Mutating a nanobody against a Spirochaetota oxidoreductase domain

A threonine at the end of a short helix sits in the middle of this binding site, with a strand edge on one side and a glycine-alanine-proline loop nearby. The target is an oxidoreductase molybdopterin-binding domain-containing protein from Spirochaetota, and the binder is a nanobody. All structures and binding outcomes here are computed, and none has been measured.

Target: MYGQEYVSNSIAVHGEVATPRTFSYVELLTRPQVTVEGYVKLCGSGKVKDVPRTISGVLLRDLLDEARIWLDEHEGPNLTYVVATGKDGYKALFSWHELFNSPAGEGVIVALTKDGAPLGMDEGRLCLVSTRDERPGPRRIRYLSSVEVRRI

Starting nanobody: EVQLVESGGGLVQAGDSLRLSCTASGRTGDIIGAAWFRQAPGKEREFVSVILLKSGYTDYADSVRGRFSISADSAKNTVYLQMNSLKPEDTAVYYCAVLVPDRSSRGPQSYTLIHWGQGTQVTVSS

Folding the sequences together gives this model.
Amino acid sequence: MYGQEYVSNSIAVHGEVATPRTFSYVELLTRPQVTVEGYVKLCGSGKVKDVPRTISGVLLRDLLDEARIWLDEHEGPNLTYVVATGKDGYKALFSWHELFNSPAGEGVIVALTKDGAPLGMDEGRLCLVSTRDERPGPRRIRYLSSVEVRRI
Amino acid sequence: EVQLVESGGGLVQAGDSLRLSCTASGRTGDIIGAAWFRQAPGKEREFVSVILLKSGYTDYADSVRGRFSISADSAKNTVYLQMNSLKPEDTAVYYCAVLVPDRSSRGPQSYTLIHWGQGTQVTVSS
């Protein structure tokens, strides 16, 4: 009994933001996107051998910009981080500086399509990838459903 | 630059059909996907339908599923919305949106931009 109940059709962006938002898959499809060609990584069942793919999706930092991360002088960017969570409970953490003040952030993508088609059931329709990590697998979030802005 | 022109709107009676067209001009090769949105007076713009051209994937808002059909003719750079069994609550300005590659993209990543049309009015009287 696995698969459909883990498919995420939307992402909640919440936490330390001025405008919490929920973005549906179809809404995200009609937003500006980034395409990464030749992307090779572990997807699905964890099999290592993958064919290079073309992945397209919305930059995570663009969604965070729409939610308007609240920053004050006491906590600032140095103490702000983001937790992305999949419906399977898997989590990854990104600092504010990784997303907004580093080349890494240009490659943190909420993936919507692979080779021009929606992601499969084993990836969850919405999948977070950090394409500029030397090893992208550990921060890949299948079934992406929640992005929470937190402060230390 | 891509420009979009929607057409086919008008005044009809409940139960009638209309076919909206959205024609892209300018830099038009490589349209990746297209969508229709609508906005009724005093309401937020809402999703109606989407098509991804490479895969043929389509999706619809629940309020129109089974009554509306999205399609595309790549040779004419045109996306269509067939609207059947129209209801007064379908009254709105309908907007076409398309996804196209950013022609100025460089490096290992490319960007996709969204372009919106000016809208066409659909009015369904009871």

Numbering runs sequentially along each chain, without an antibody scheme. That threonine is the target's Thr30, contacted by the nanobody's Phe37, Leu99 and Ile114. CDR2 lies against the target's loop at Gly116 to Pro118, while CDR3 pairs with the strand at Gln33 to Thr35. Every mutation is in the nanobody, and each mutant is compared with the current lead, initially the starting design.

1. If we make Ser110His in CDR3, do we lose affinity? Prediction: no, we gain it. Histidine keeps serine's backbone hydrogen bond to the target's Thr35 and adds side-chain contact with Thr35 and Glu37. The nanobody's Pro108 also gains a backbone bond to Glu37, so fuller pairing with the strand probably helps. This becomes the current lead.

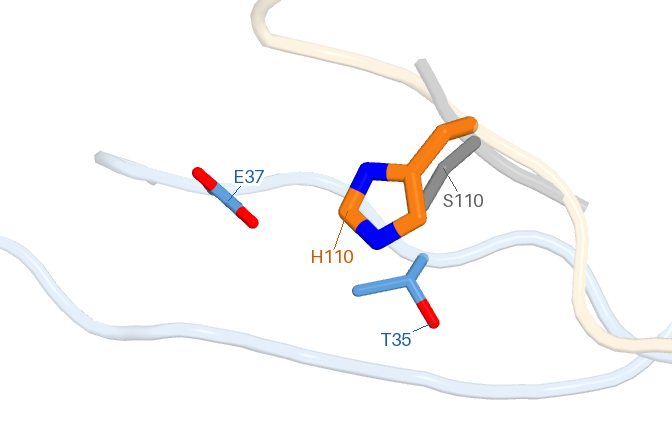
Ser110His beside the target's Thr35 and Glu37, with the old side chain gray, the new one orange and target residues blue. Throughout, dashed lines are the polar contacts of just the one model drawn; the text follows the consensus of the predictions, so the two can differ.

2. In the model, does Leu52Lys in CDR2 tighten or loosen the complex? Prediction: it loosens it greatly. Leucine rests against the target's Leu29 and Pro118, whereas the mutant cannot be placed reliably. A charged group is probably ill suited to this nonpolar patch. Leucine stays.

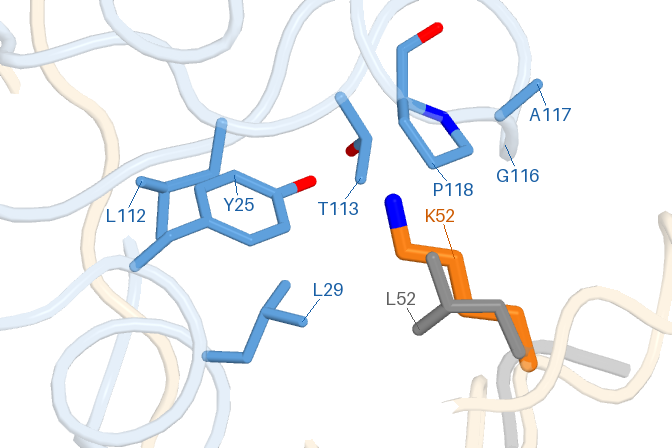
Leu52Lys laid onto the earlier pose, near the target's Leu29 and Pro118.

3. Is binding lost with Ser55Tyr/Tyr57His/Tyr111Val? Prediction: yes, it declines steeply. In CDR2, Ser55 hydrogen-bonds to the backbone of the target's Gly116, and Tyr57 contacts Pro118 and bonds to Arg125. In CDR3, Tyr111 covers the target's Val34. The mutant has no trustworthy arrangement, and no single mutation can be blamed. All three are dropped.

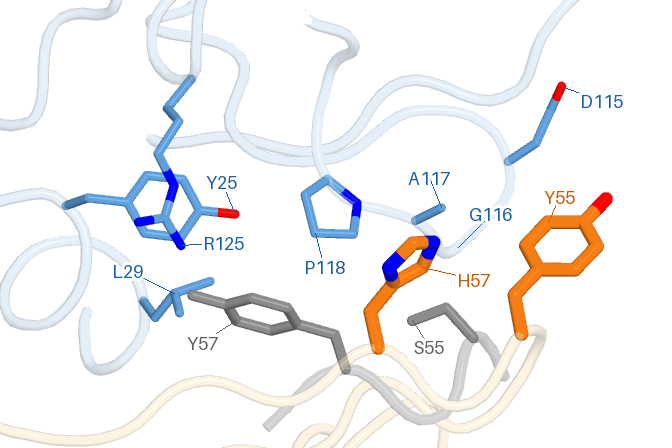
Ser55Tyr and Tyr57His near the target's Gly116, Pro118 and Arg125.

4. Does Ile114Phe in CDR3 damage binding? Prediction: it does, severely. Isoleucine lies against the target's Thr30 and Pro32, and with phenylalanine the model finds no convincing fit. The ring may be too bulky for this spot, and the lead is unchanged.

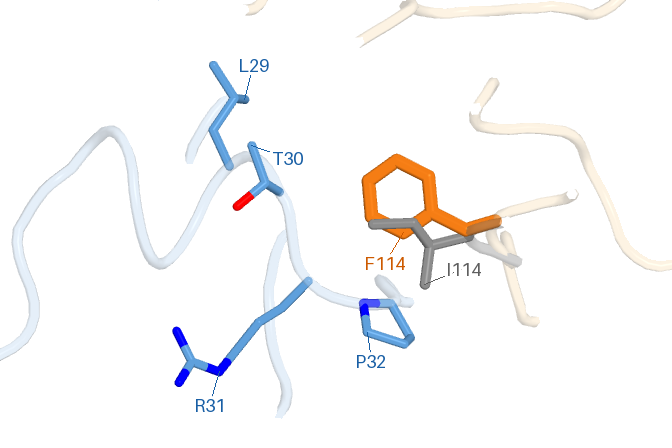
Ile114Phe beside the target's Thr30 and Pro32.

5. If we make Leu52Trp, do we lose affinity? Prediction: yes, it falls sharply. Tryptophan is hydrophobic, yet it too leaves the complex poorly defined. Taken with lysine, this suggests that the space by the target's Leu29 and Pro118 suits a side chain both nonpolar and compact. Leucine stays.

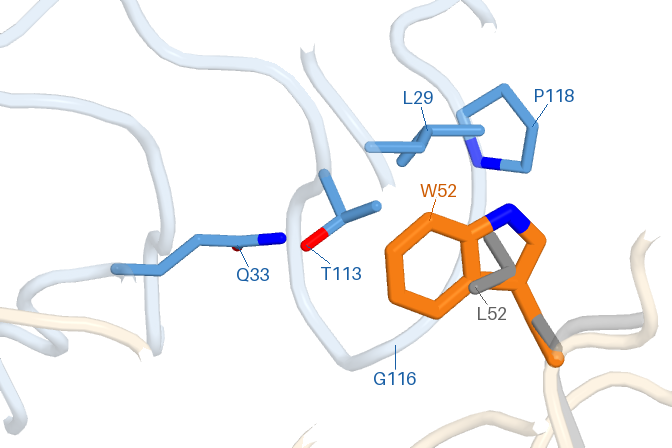
Leu52Trp laid onto the earlier pose, near the target's Leu29, Gly116 and Pro118.

6. Does Leu113Glu in CDR3 tighten or loosen the modelled complex? Prediction: it tightens it. Neither side chain makes lasting contact with the target, so the contacts do not explain the gain. Glu113 is carried forward.

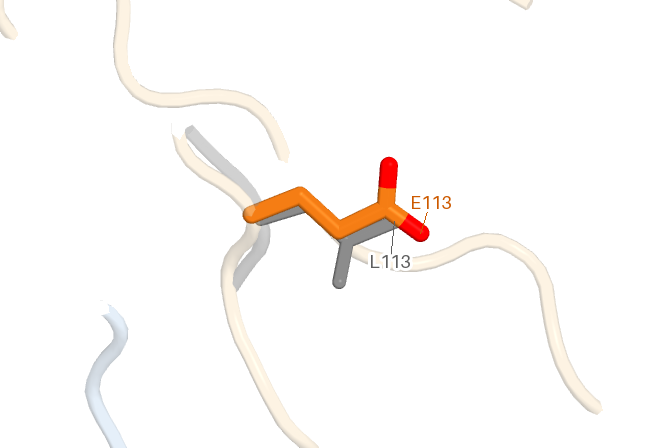
Leu113Glu, with no target residue close enough to draw.

7. Is binding lost with Ile32Thr in CDR1? Prediction: no, it is essentially preserved. Neither residue consistently reaches the target, which may be why the more polar side chain matters little. The lead keeps isoleucine.

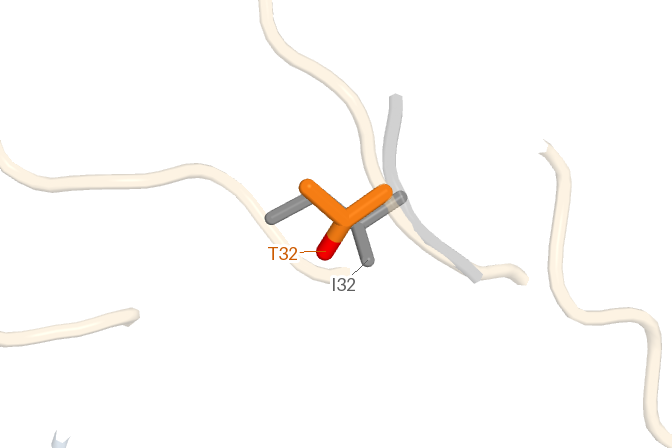
Ile32Thr, with no target residue near enough to show.

8. Does Tyr57Asp damage binding? Prediction: it does, badly. Tyrosine contacts the target's Tyr25 and Pro118 and hydrogen-bonds to Arg125, while the mutant has no dependable placement. Aspartate could in principle pair with arginine, but it probably lacks the ring's reach and packing surface. Tyrosine stays.

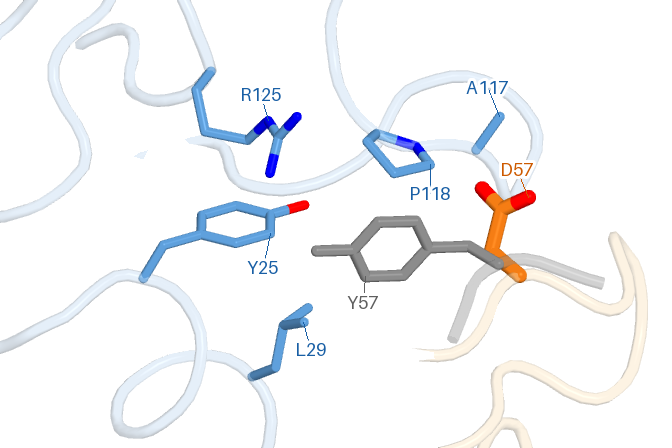
Tyr57Asp laid onto the earlier pose, near the target's Tyr25, Pro118 and Arg125.

9. If we make Gln109Ile/His110Ser in CDR3, do we lose affinity? Prediction: yes, it falls. Glutamine touches the target's Val34 and Val36 and hydrogen-bonds to Arg132 and the Glu106 backbone. Isoleucine, with no polar group, keeps only Val36. Serine retains the backbone bond to Thr35 but gives up histidine's packing. Either loss could contribute, and the pair is dropped.

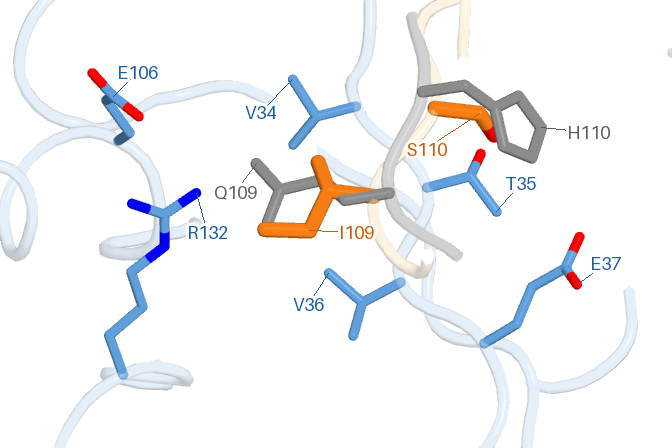
Gln109Ile/His110Ser near the target's Val34 to Glu37, Glu106 and Arg132.

10. In the model, does Ala35Asn/Ser55Phe/Leu99Val tighten or loosen the complex? Prediction: it loosens it drastically. Ala35 in CDR1 grazes the target's Thr30, and Leu99 in CDR3 brushes Leu29, Arg31 and Gln33. Phenylalanine cannot make Ser55's side-chain hydrogen bond to the target's Gly116, but without a credible complex the cause stays open. None is kept.

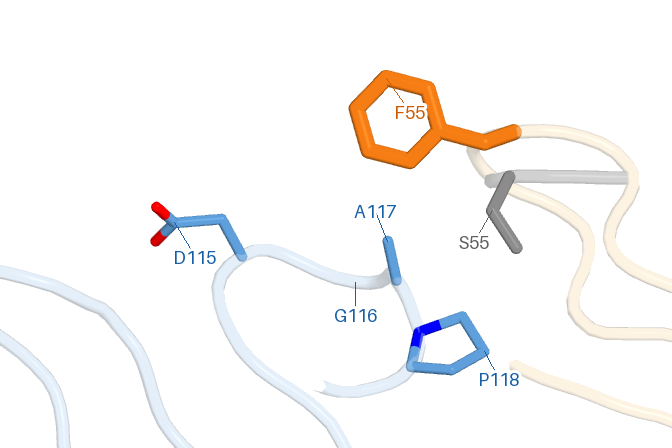
Ser55Phe beside the target's loop from Asp115 to Pro118.

11. Is binding lost with Pro101Arg/Pro108Gly in CDR3? Prediction: no, it is gained. Where Pro101 had no stable contact, arginine meets the target's Thr35 and forms a salt bridge with Glu37. Position 108 loses its backbone bond to Glu37, while the nanobody's Gly107 gains one to the target's Arg132. Some packing by Gln109 and His110 disappears. The charge pair is a plausible cause, though neither mutation is tested alone. Both join the lead.

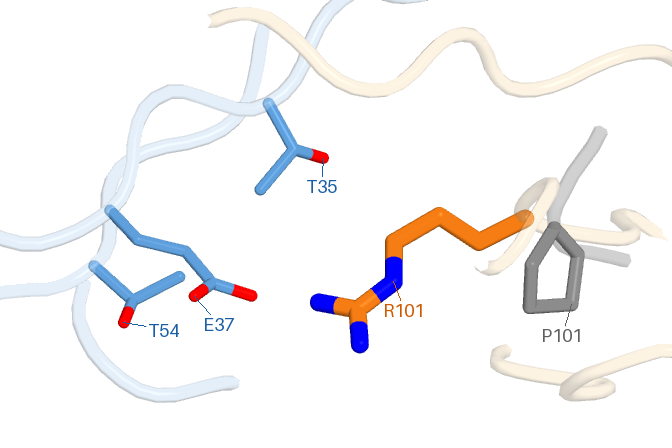
Pro101Arg near the target's Thr35 and Glu37.

12. Does Val50Ile/Tyr57His in CDR2 damage binding? Prediction: it does, heavily. Val50 touches the target's Thr30, and Tyr57 spans Tyr25, Pro118 and Arg125. The mutant's position is uncertain. Isoleucine may crowd Thr30, or histidine may fall short of tyrosine's contacts. The lead stands.

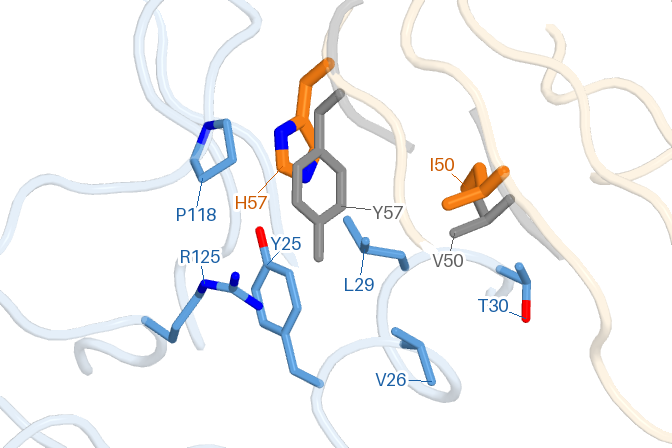
Val50Ile/Tyr57His near the target's Tyr25, Thr30, Pro118 and Arg125.

13. If we make His110Ser alone, do we lose affinity? Prediction: no, it stays about level. The backbone bond to the target's Thr35 survives, although packing on Glu37 and the bond from the nanobody's Gly107 to Arg132 go. Histidine helped earlier, but perhaps matters less now that Arg101 engages the same target residues. The lead retains His110.

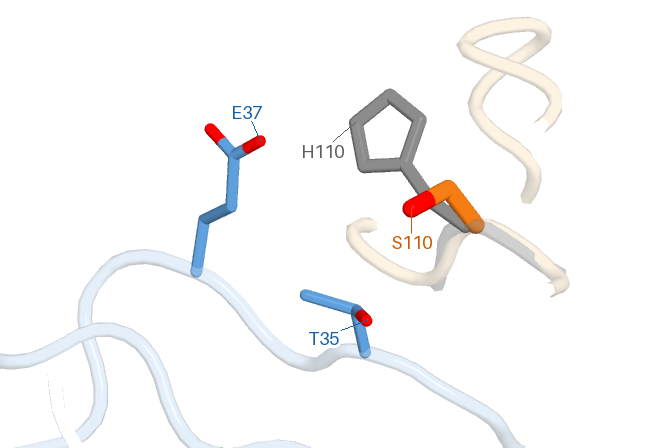
His110Ser beside the target's Thr35 and Glu37.

14. Does Ser55Ala/Leu99Val/Gln109Lys tighten or loosen the modelled complex? Prediction: it loosens it greatly. Alanine removes the hydroxyl facing the target's Gly116, valine shortens a side chain touching Thr30, and lysine puts positive charge where glutamine bonds to Arg132. Any of these could hurt, and no reliable structure emerges to separate them. All are dropped.

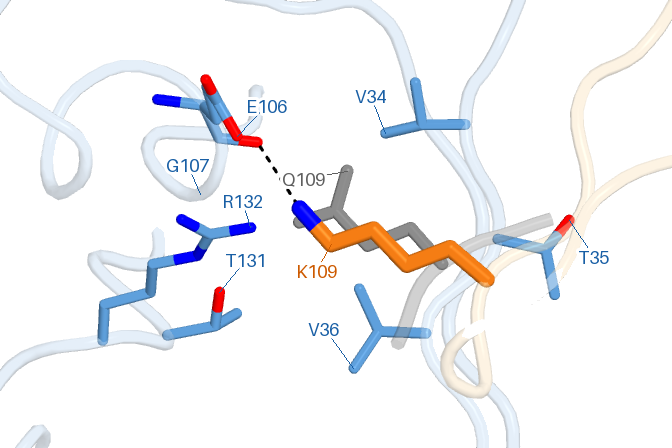
Gln109Lys near the target's Val36, Glu106 and Arg132.

15. Is binding lost with Gly33Thr/His110Ile/Thr112Leu? Prediction: no, it is gained. Thr33 in CDR1 makes a faint new contact with the target's Leu29. In CDR3, Ile110 lies against Thr35 and Glu37 and Leu112 against Gln33, both keeping their backbone bonds. Neighboring contacts shift, with Leu52 moving from the target's Leu29 to Ala117 and Gln109 from Val36 to Val34. Nonpolar cover over the strand may help, but the credit is shared. All three enter the lead.

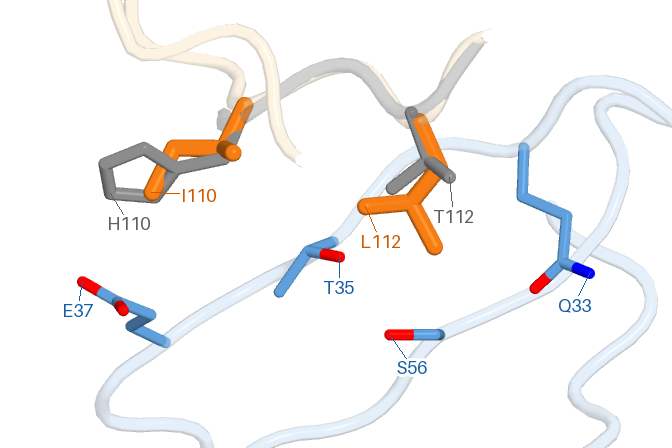
His110Ile and Thr112Leu near the target's Gln33, Thr35 and Glu37.

16. Does Ile114Thr damage binding? Prediction: it does not, and binding is about the same. Isoleucine by now only skims the target's Thr30, whereas threonine packs there and hydrogen-bonds to its backbone. Contacts with the target's Leu29 and Gln33 appear while others with Tyr25, Val26 and Thr30 vanish, perhaps cancelling the benefit. Unlike phenylalanine, this small branched residue seems to fit. Ile114 stays.

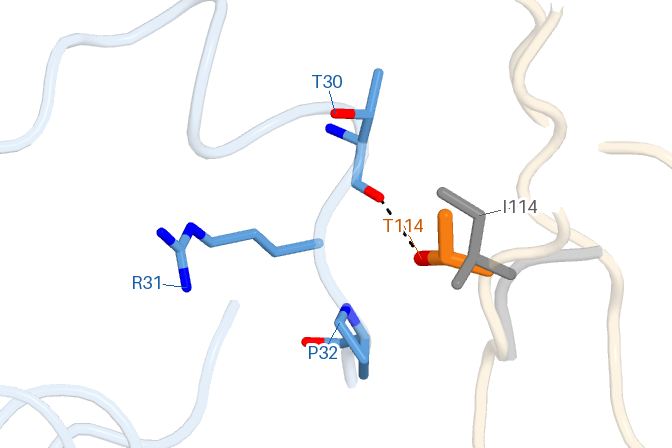
Ile114Thr beside the target's Thr30, Arg31 and Pro32.

The best design is mutant 15, which carries Gly33Thr/Pro101Arg/Pro108Gly/Ser110Ile/Thr112Leu/Leu113Glu. It is predicted to bind far better than the start, with a confidently modelled interface.

Final nanobody: EVQLVESGGGLVQAGDSLRLSCTASGRTGDIITAAWFRQAPGKEREFVSVILLKSGYTDYADSVRGRFSISADSAKNTVYLQMNSLKPEDTAVYYCAVLVRDRSSRGGQIYLEIHWGQGTQVTVSS

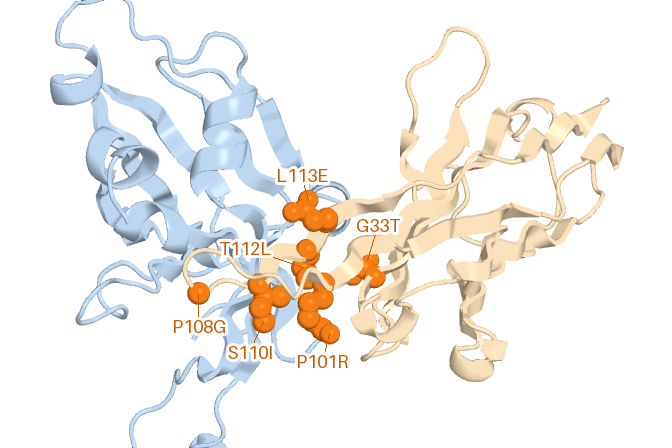
The whole final complex, with the target pale blue, the nanobody pale orange and side chains that differ from the start as orange spheres.

The predictions favor keeping the surface that meets the target's helix and loop. The nanobody's Phe37, Val50 and Leu99 surround the target's Thr30, while Phe47 and Asp59 meet Val26. CDR2 seems to need a compact nonpolar residue at 52 and a tyrosine at 57 to reach the target's Tyr25, Pro118 and Arg125. Ser55 and Gln109 supply hydrogen bonds to the target's backbone and look worth keeping, though they were changed only in combinations.

The room for predicted improvement lies mainly in CDR3, along the target's strand. The models favor backbone pairing through positions 110 and 112, with side chains such as isoleucine and leucine covering the target's Gln33, Thr35 and Glu37, and Tyr111 against Val34. Arginine at 101 with glycine at 108 is also favored, although the salt bridge is not evident in the final model, as is glutamate at 113, for reasons unknown. The predictions argue against lysine or tryptophan at 52, aspartate at 57 and a bulky ring at 114.